The target is the lipase secretion chaperone of Klebsiella pneumoniae: MRTALVGAEATQRLETLDIQRNAWQQRVTGYLNQRDEVLHSNMSDNAKKQAIQQLRQQQISSSQEQLRLRTFETVHDQGGELP

The starting binder is an antibody Fv: VH: QVQLVQSGAEVKKPGSSVKVSCKASGGTILFLRISWVRQAPGQGLEWMGWIYPLLGKTNYAQKFQGRVIITADESSNTAYMELNSLKSEDTAVYYCAKYYRELIRGPDYQFNAYIDIWGQGTMVTVSS VL: DIVLTQTPLSLPVSLGDQASISCRSSQSLLLSDGTNYLHWYLQKPGQSPKLLIYKASNRASGVPDRFSGSGSGTDFTLKISRVEAEDLGVYFCSQADNSAITTFGAGTKLELK

The predicted pose of the binder on its target:
């Protein structure tokens, strides 16, 4: 009983982590798609920069997550697939 | 996930105007490209135009140019469609909807787009 | 404007039948990456339209695998391998171009015989 209970708890933790990773991937993908639309618009360079800063702040709120975004932006801009 | 909730049914007289609202939740209206699509009773879907508030841009179907005004209010997280000079043939359900857009890699900077979320619709009846 | 022509406009079926709906575009919908900007929506009675198939052949989330889309360029097909009661309604093909200018086919009503 104790071994089965520990196994069920570990399984629940792994499922929760998978849900969190999928949600993060969806937020990042959504952000990058909207960022692409801004970057390829007719806005001035300064207006594009301001719009992207606003987009980051509203979609990716923590400073730790925003630091991780730089890698995803670089990979995305170079045509790579996101991890 | 984004949800779009529209204002209630309206009955209007010919020559008047109607303004339908579309409140977004689960996302900020500023970053949503919102389309308006109508459907007359027993008929198909007719695109009216879109707004993308971040870029301050609208695009209207040629048929509605000059009669439709699409706006957005960031503070209330709501888009609006106003149709002026109403006629009986404007009787329809009016939907707001949002696009999903993605850049297609290539030299031409093309975007693929499709509507992924629809509001519940707003019946507008124009009768004398 | 890009014109989308759907056939048939009415498709009576029995439950369990295979159903096939055609959409023809006045212009090629093929993009440089090999994808097509042709999409399918289902509007069940009394409901808003809902995304069914995007980019000609990709099922939207929650759409059963009995639905499949195919075609490229100007000719596209939606197939239902075994029609169920929940599949009844009006099917629309649609495109949105690079400026998101959007058009719809006239619709195909899938209904019981």
């Amino acid at each position: 009983m104790r071994t089965a209970l520990v196994g069920a708890e570990a399984t629940q933790r792994l499922e929760t982590l998978d849900i969190q990773r999928n949600a993060w991937q969806q937020r990042v993908t959504g952000y990058l798609n909207q960022r692409d639309e801004v970057l390829h618009s007719n806005m001035s360079d300064n207006a594009k920069k301001q719009a992207i800063q606003q987009l980051r702040q509203q979609q990716i709120s923590s400073s730790q997550e925003q630091l991780r975004l730089r890698t995803f932006e670089t990979v995305h801009d170079q045509g790579g697939e996101l991890p | 996930q984004v949800q779009l909730v529209q204002s209630g049914a309206e009955v209007k007289k010919p020559g008047s105007s109607v303004k339908v609202s579309c409140k977004a939740s689960g996302g900020t209206i500023l970053f949503l490209r919102i389309s308006w699509v109508r459907q007359a009773p027993g008929q198909g879907l007719e695109w009216m135009g879109w707004i993308y508030p971040l870029l301050g841009k609208t695009n209207y179907a040629q048929k509605f140019q000059g009669r439709v005004i699409i706006t957005a209010d960031e503070s209330s997280n709501t888009a609006y469609m106003e149709l002026n000079s109403l006629k009986s043939e404007d009787t329809a359900v009016y939907y707001c909807a949002k696009y999903y857009r993605e850049l297609i890699r290539g030299p031409d900077y093309q975007f693929n787009a499709y509507i992924d979320i629809w509001g519940q619709g707003t019946m507008v009846t124009v009768s004398s | 404007d890009i014109v989308l022509t759907q056939t048939p406009l009415s498709l009576p079926v029995s439950l369990g039948d295979q159903a096939s709906i055609s959409c023809r575009s006045s212009q090629s919908l093929l993009l440089s990456d090999g994808t097509n900007y042709l999409h399918w929506y289902l509007q069940k009675p009394g409901q808003s339209p809902k995304l069914l198939i995007y980019k000609a052949s990709n099922r939207a989330s929650g759409v059963p695998d009995r639905f499949s889309g195919s075609g490229s360029g100007t000719d596209f097909t939606l197939k239902i391998s075994r029609v169920e009661a929940e599949d009844l309604g009006v099917y629309f093909c649609s495109q949105a171009d690079n400026s998101a200018i959007t058009t719809f086919g006239a619709g195909t009503k899938l209904e019981l015989k």

The site is mostly helical, and the heavy chain, rather than the light, makes the contacts. Heavy R33 and R101 form salt bridges with target E37, heavy F111 lies across target D36, E37 and H40, and heavy F31 rests against target Q54, L55 and Q58. Numbering is sequential along each chain. None of these antibodies has been made or assayed; all structures and binding effects are predictions.

Problem: What does heavy Y100N, in CDR-H3, do to the starting design?

Solution: Predicted affinity is lower. The tyrosine hydrogen-bonds to target N33, while the smaller asparagine leaves the antibody without a reliable modelled position. Whether that bond explains the drop is unclear. The starting design remains the current lead.

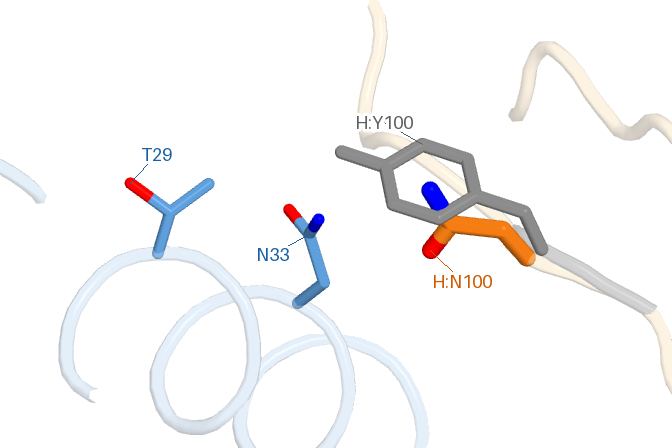
Heavy Y100N beside target T29 and N33, with the old side chain gray, the new one orange and target residues blue. These views use one predicted model apiece and draw its polar contacts as dashes; the text follows the consensus of the predictions, so the two can differ.

Problem: How does heavy L54V+Y100R fare?

Solution: It is expected to be a stronger binder and becomes the current lead. In CDR-H2, valine only grazes target M43 and A51, much as leucine does. Arginine trades the hydrogen bond for faint contact with target T29 and N33.

Elsewhere, heavy F31 gains packing against target V38 and A51, and heavy framework residue E74 hydrogen-bonds to target Q54. Target Q58 loses its bond to heavy T28 and its packing with heavy F31. This rearrangement may explain the gain, but neither mutation can be credited alone.

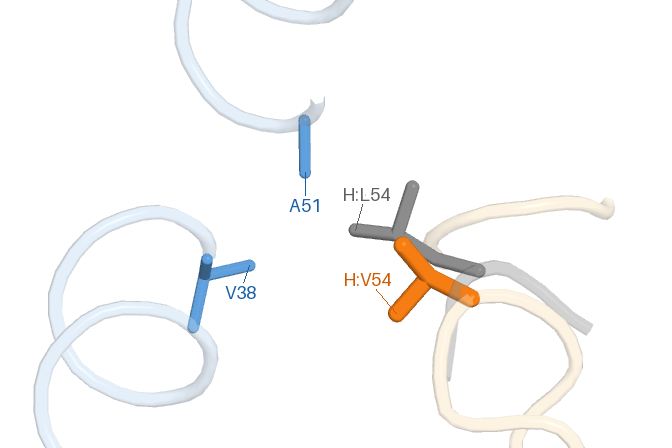
Heavy L54V with target V38 and A51.

Problem: What happens with heavy T28Q+F111N?

Solution: Predicted affinity is far lower. In the current lead, the threonine touches target Q58 and the phenylalanine covers target D36, E37 and H40. The variant cannot be placed with confidence. Losing the broad ring is a plausible cause, though the glutamine may contribute.

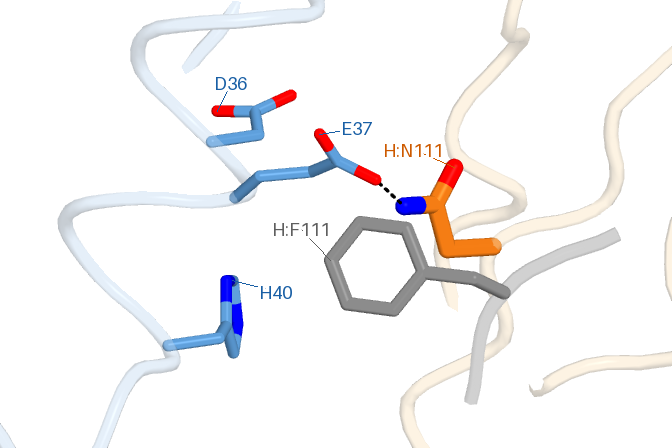
Heavy F111N with target D36, E37 and H40.

Problem: What is the effect of heavy F31G, in CDR-H1?

Solution: A much weaker binder is expected. The phenylalanine nestles against target V38, A51, Q54 and L55, and its backbone hydrogen-bonds to target Q34. Glycine gives no dependable complex, probably because it leaves this largely hydrophobic patch bare and loosens the loop.

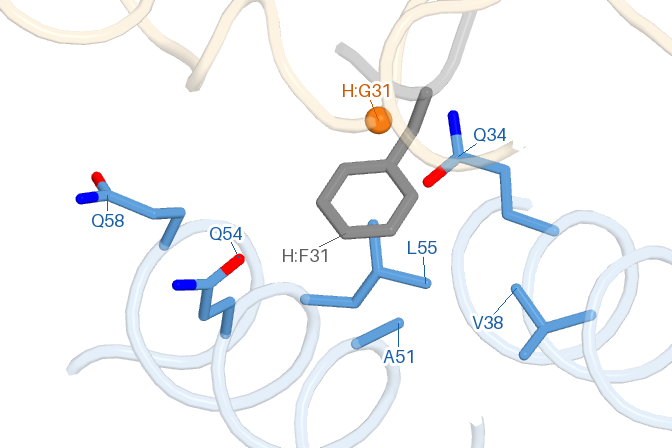
Heavy F31G with target Q34, V38, A51, Q54, L55 and Q58.

Problem: How does heavy R100N+R101Y compare with the current lead?

Solution: Its predicted affinity is much lower. Heavy R100 only brushes the target, but heavy R101 lies against target E37 and forms a salt bridge with it. The variant's placement is uncertain. Tyrosine cannot supply that positive charge, which is the likelier explanation, although the two changes are not separated.

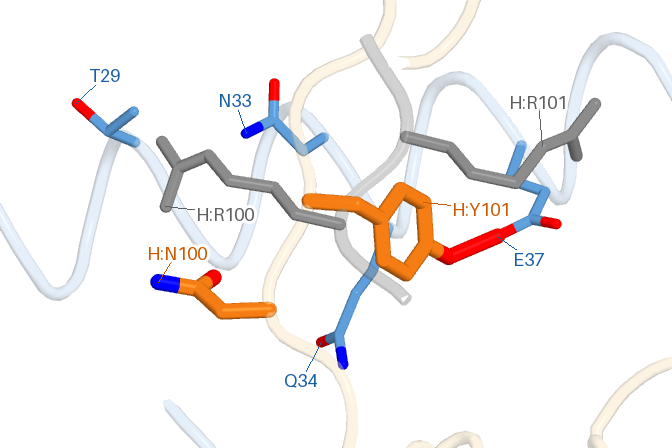
Heavy R100N+R101Y with target T29, N33, Q34 and E37.

Problem: What comes of heavy Y52M+R105A?

Solution: This variant is expected to be a far weaker binder. The tyrosine leans on target E37, and the arginine reaches target G79 in a loop. With a flexible methionine and a short alanine, no convincing arrangement emerges. Losing either the ring or the reach could be responsible.

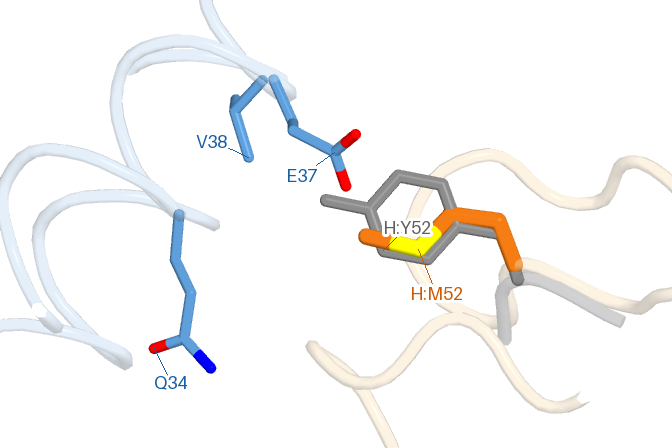
Heavy Y52M with target Q34, E37 and V38.

Problem: Where does heavy G27D+Y109S leave the design?

Solution: Predicted affinity is about the same, so the current lead stays. Aspartate adds a hydrogen bond to target Q59, where glycine has no lasting contact. Serine keeps little of tyrosine's packing against target H40, and the backbone bond from heavy F31 to target Q34 disappears. Gains and losses may cancel.

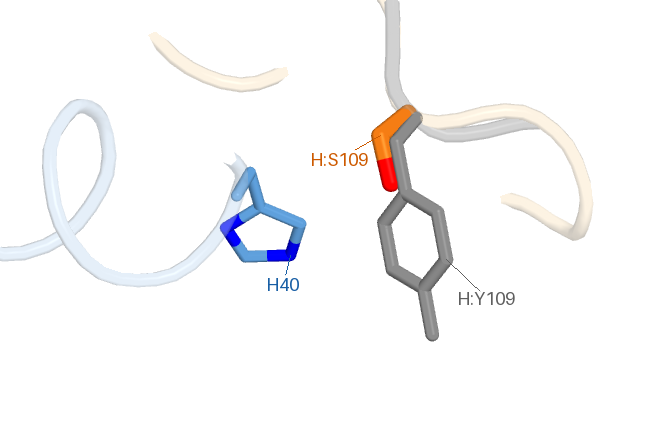
Heavy Y109S with target H40.

Problem: What does heavy R100L+R105Y do?

Solution: It sharply lowers predicted affinity. Heavy R100 skims target T29 and N33, while heavy R105 meets target G79. The variant has no trustworthy geometry to inspect. Removing two positive charges near an acidic stretch of helix may hurt, or the rigid tyrosine may fit the target loop poorly.

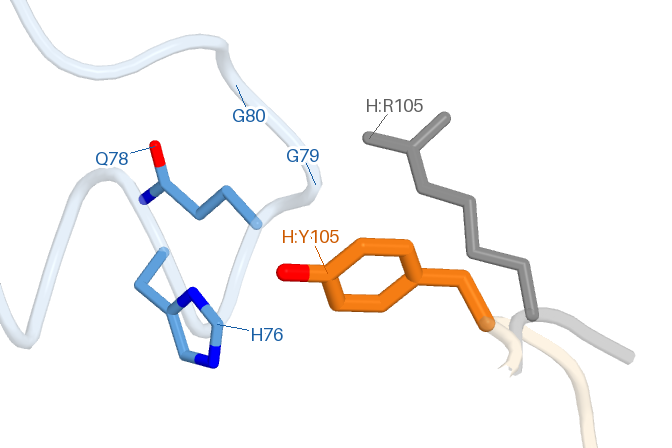
Heavy R105Y, overlaid on the current lead's pose, with target H76, Q78, G79 and G80.

Problem: How does the design respond to heavy V54Y?

Solution: It is expected to become a much weaker binder. Valine sits just within reach of target M43 and A51, whereas tyrosine yields no reliable fit. Since both leucine and valine are accommodated here, a large aromatic side chain may simply be too bulky.

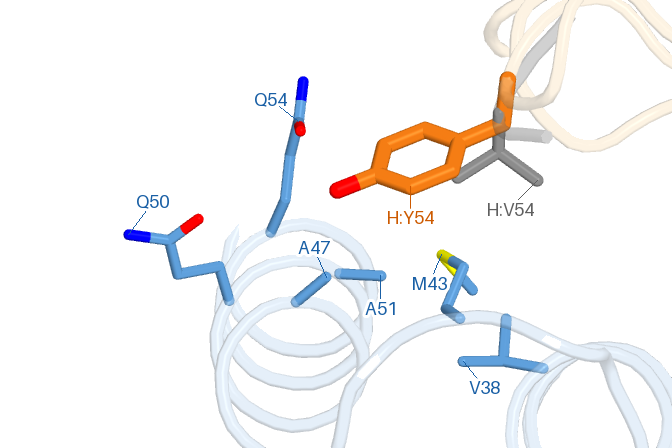
Heavy V54Y with target V38, M43, A47, Q50, A51 and Q54.

Problem: What follows from heavy F111L?

Solution: Predicted affinity is far lower. Phenylalanine spans target D36, E37 and H40, and with leucine the binding mode is unresolved. This single mutation suggests that hydrophobicity is not enough, and that the helix surface favors a wide, flat ring.

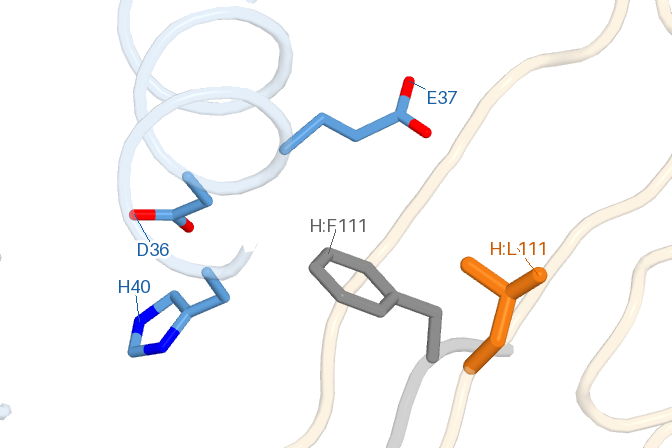
Heavy F111L, overlaid on the current lead's pose, with target D36, E37 and H40.

Problem: How does heavy Y109F fare?

Solution: Predicted affinity is essentially unchanged, and the mutation is not kept. Both rings lie against target H40, so the tyrosine hydroxyl appears to add little.

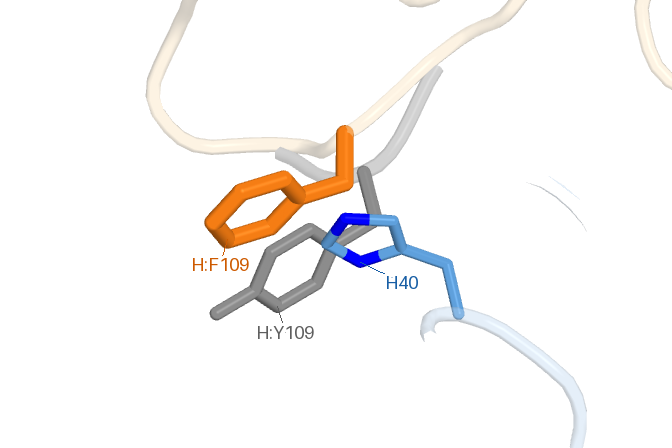
Heavy Y109F with target H40.

Problem: What is the result of heavy R105D+F111I?

Solution: The variant is expected to be a far weaker binder. Aspartate shortens the side chain touching target G79 and reverses its charge, while isoleucine removes the ring over target D36, E37 and H40. No clear placement results. That agrees with heavy F111L, though the aspartate's share is unknown.

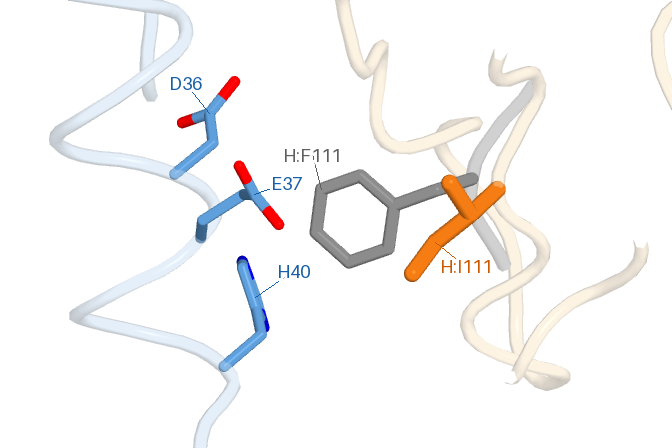
Heavy F111I, overlaid on the current lead's pose, with target D36, E37 and H40.

Problem: What happens with heavy L55M+R100H?

Solution: Predicted affinity is higher, and both mutations join the current lead. Methionine sits against target S41 and M43, just as leucine does. Histidine keeps arginine's faint contact with target N33 but not with target T29. These contacts do not explain the gain or show which mutation supplies it.

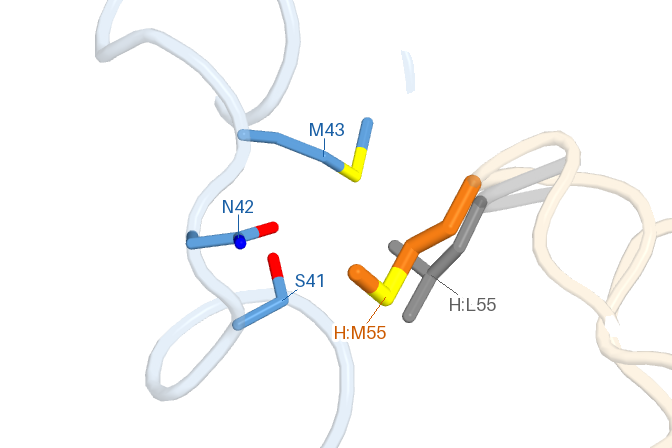
Heavy L55M with target S41, N42 and M43.

Problem: What is the effect of heavy M55E?

Solution: A stronger binder is expected, making this variant the current lead. Glutamate preserves the packing against target S41 and M43 and adds a hydrogen bond to the backbone of target N42. Nearby, heavy Y52 gains a bond to the backbone of target V38, and heavy V54 settles onto target M43. Loops often expose backbone amides, which may be why a carboxylate suits this spot.

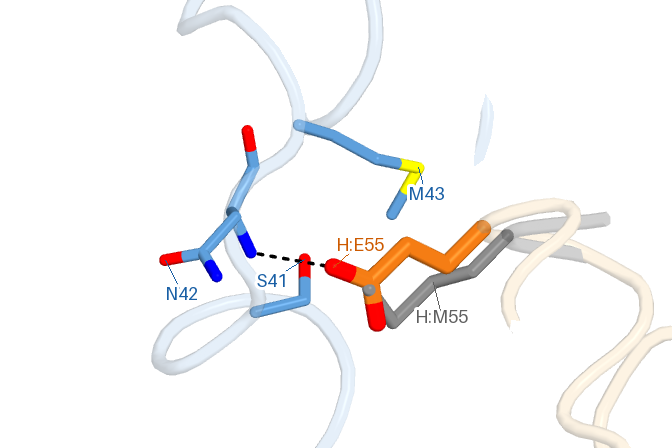
Heavy M55E with target S41, N42 and M43.

Problem: How does heavy F111D compare with the current lead?

Solution: Its predicted affinity is much lower. The ring covering target D36, E37 and H40 is gone, and the complex cannot be modelled with confidence. Aspartate probably both loses that packing and repels the two acidic residues.

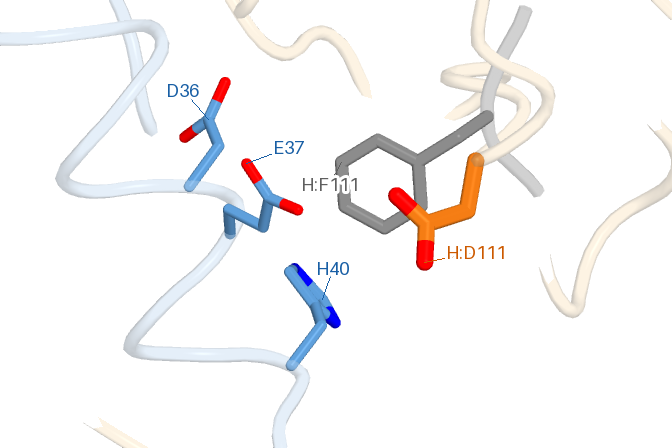
Heavy F111D, overlaid on the current lead's pose, with target D36, E37 and H40.

The best design overall carries heavy L54V+L55E+Y100H, with a confidently modelled interface and far higher predicted affinity than the start: VH: QVQLVQSGAEVKKPGSSVKVSCKASGGTILFLRISWVRQAPGQGLEWMGWIYPVEGKTNYAQKFQGRVIITADESSNTAYMELNSLKSEDTAVYYCAKYHRELIRGPDYQFNAYIDIWGQGTMVTVSS VL: DIVLTQTPLSLPVSLGDQASISCRSSQSLLLSDGTNYLHWYLQKPGQSPKLLIYKASNRASGVPDRFSGSGSGTDFTLKISRVEAEDLGVYFCSQADNSAITTFGAGTKLELK

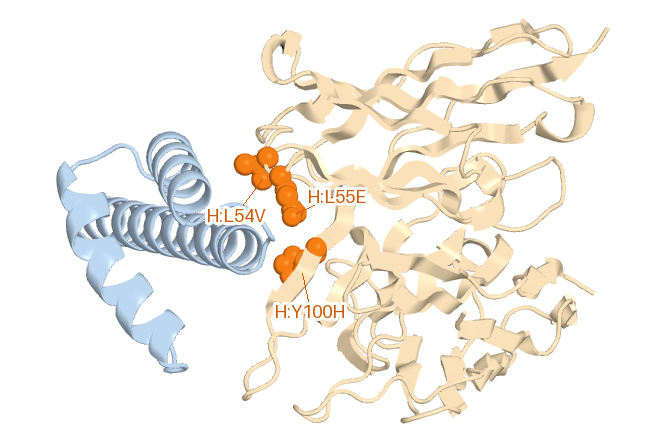
The final complex, with the target pale blue, the binder pale orange and side chains that differ from the start as orange spheres.

For this target, the predictions favor two aromatic anchors: heavy F31 on target V38, A51, Q54 and L55, and heavy F111 across target D36, E37 and H40. They also favor a modest aliphatic residue at heavy 54 and a glutamate at heavy 55 that can both pack and accept a backbone hydrogen bond. Heavy 109 takes tyrosine or phenylalanine, and histidine at heavy 100 is compatible, though its own contribution is unresolved.

The modelled interface supports keeping heavy R33, Y52 and R101 around target E37, and heavy R105 beside target G79, although heavy R33 is never varied and the others change only in double mutations. The predictions argue against stripping either anchor of its ring, bringing negative charge up to target D36 and E37, or placing tyrosine at heavy 54 or asparagine at heavy 100.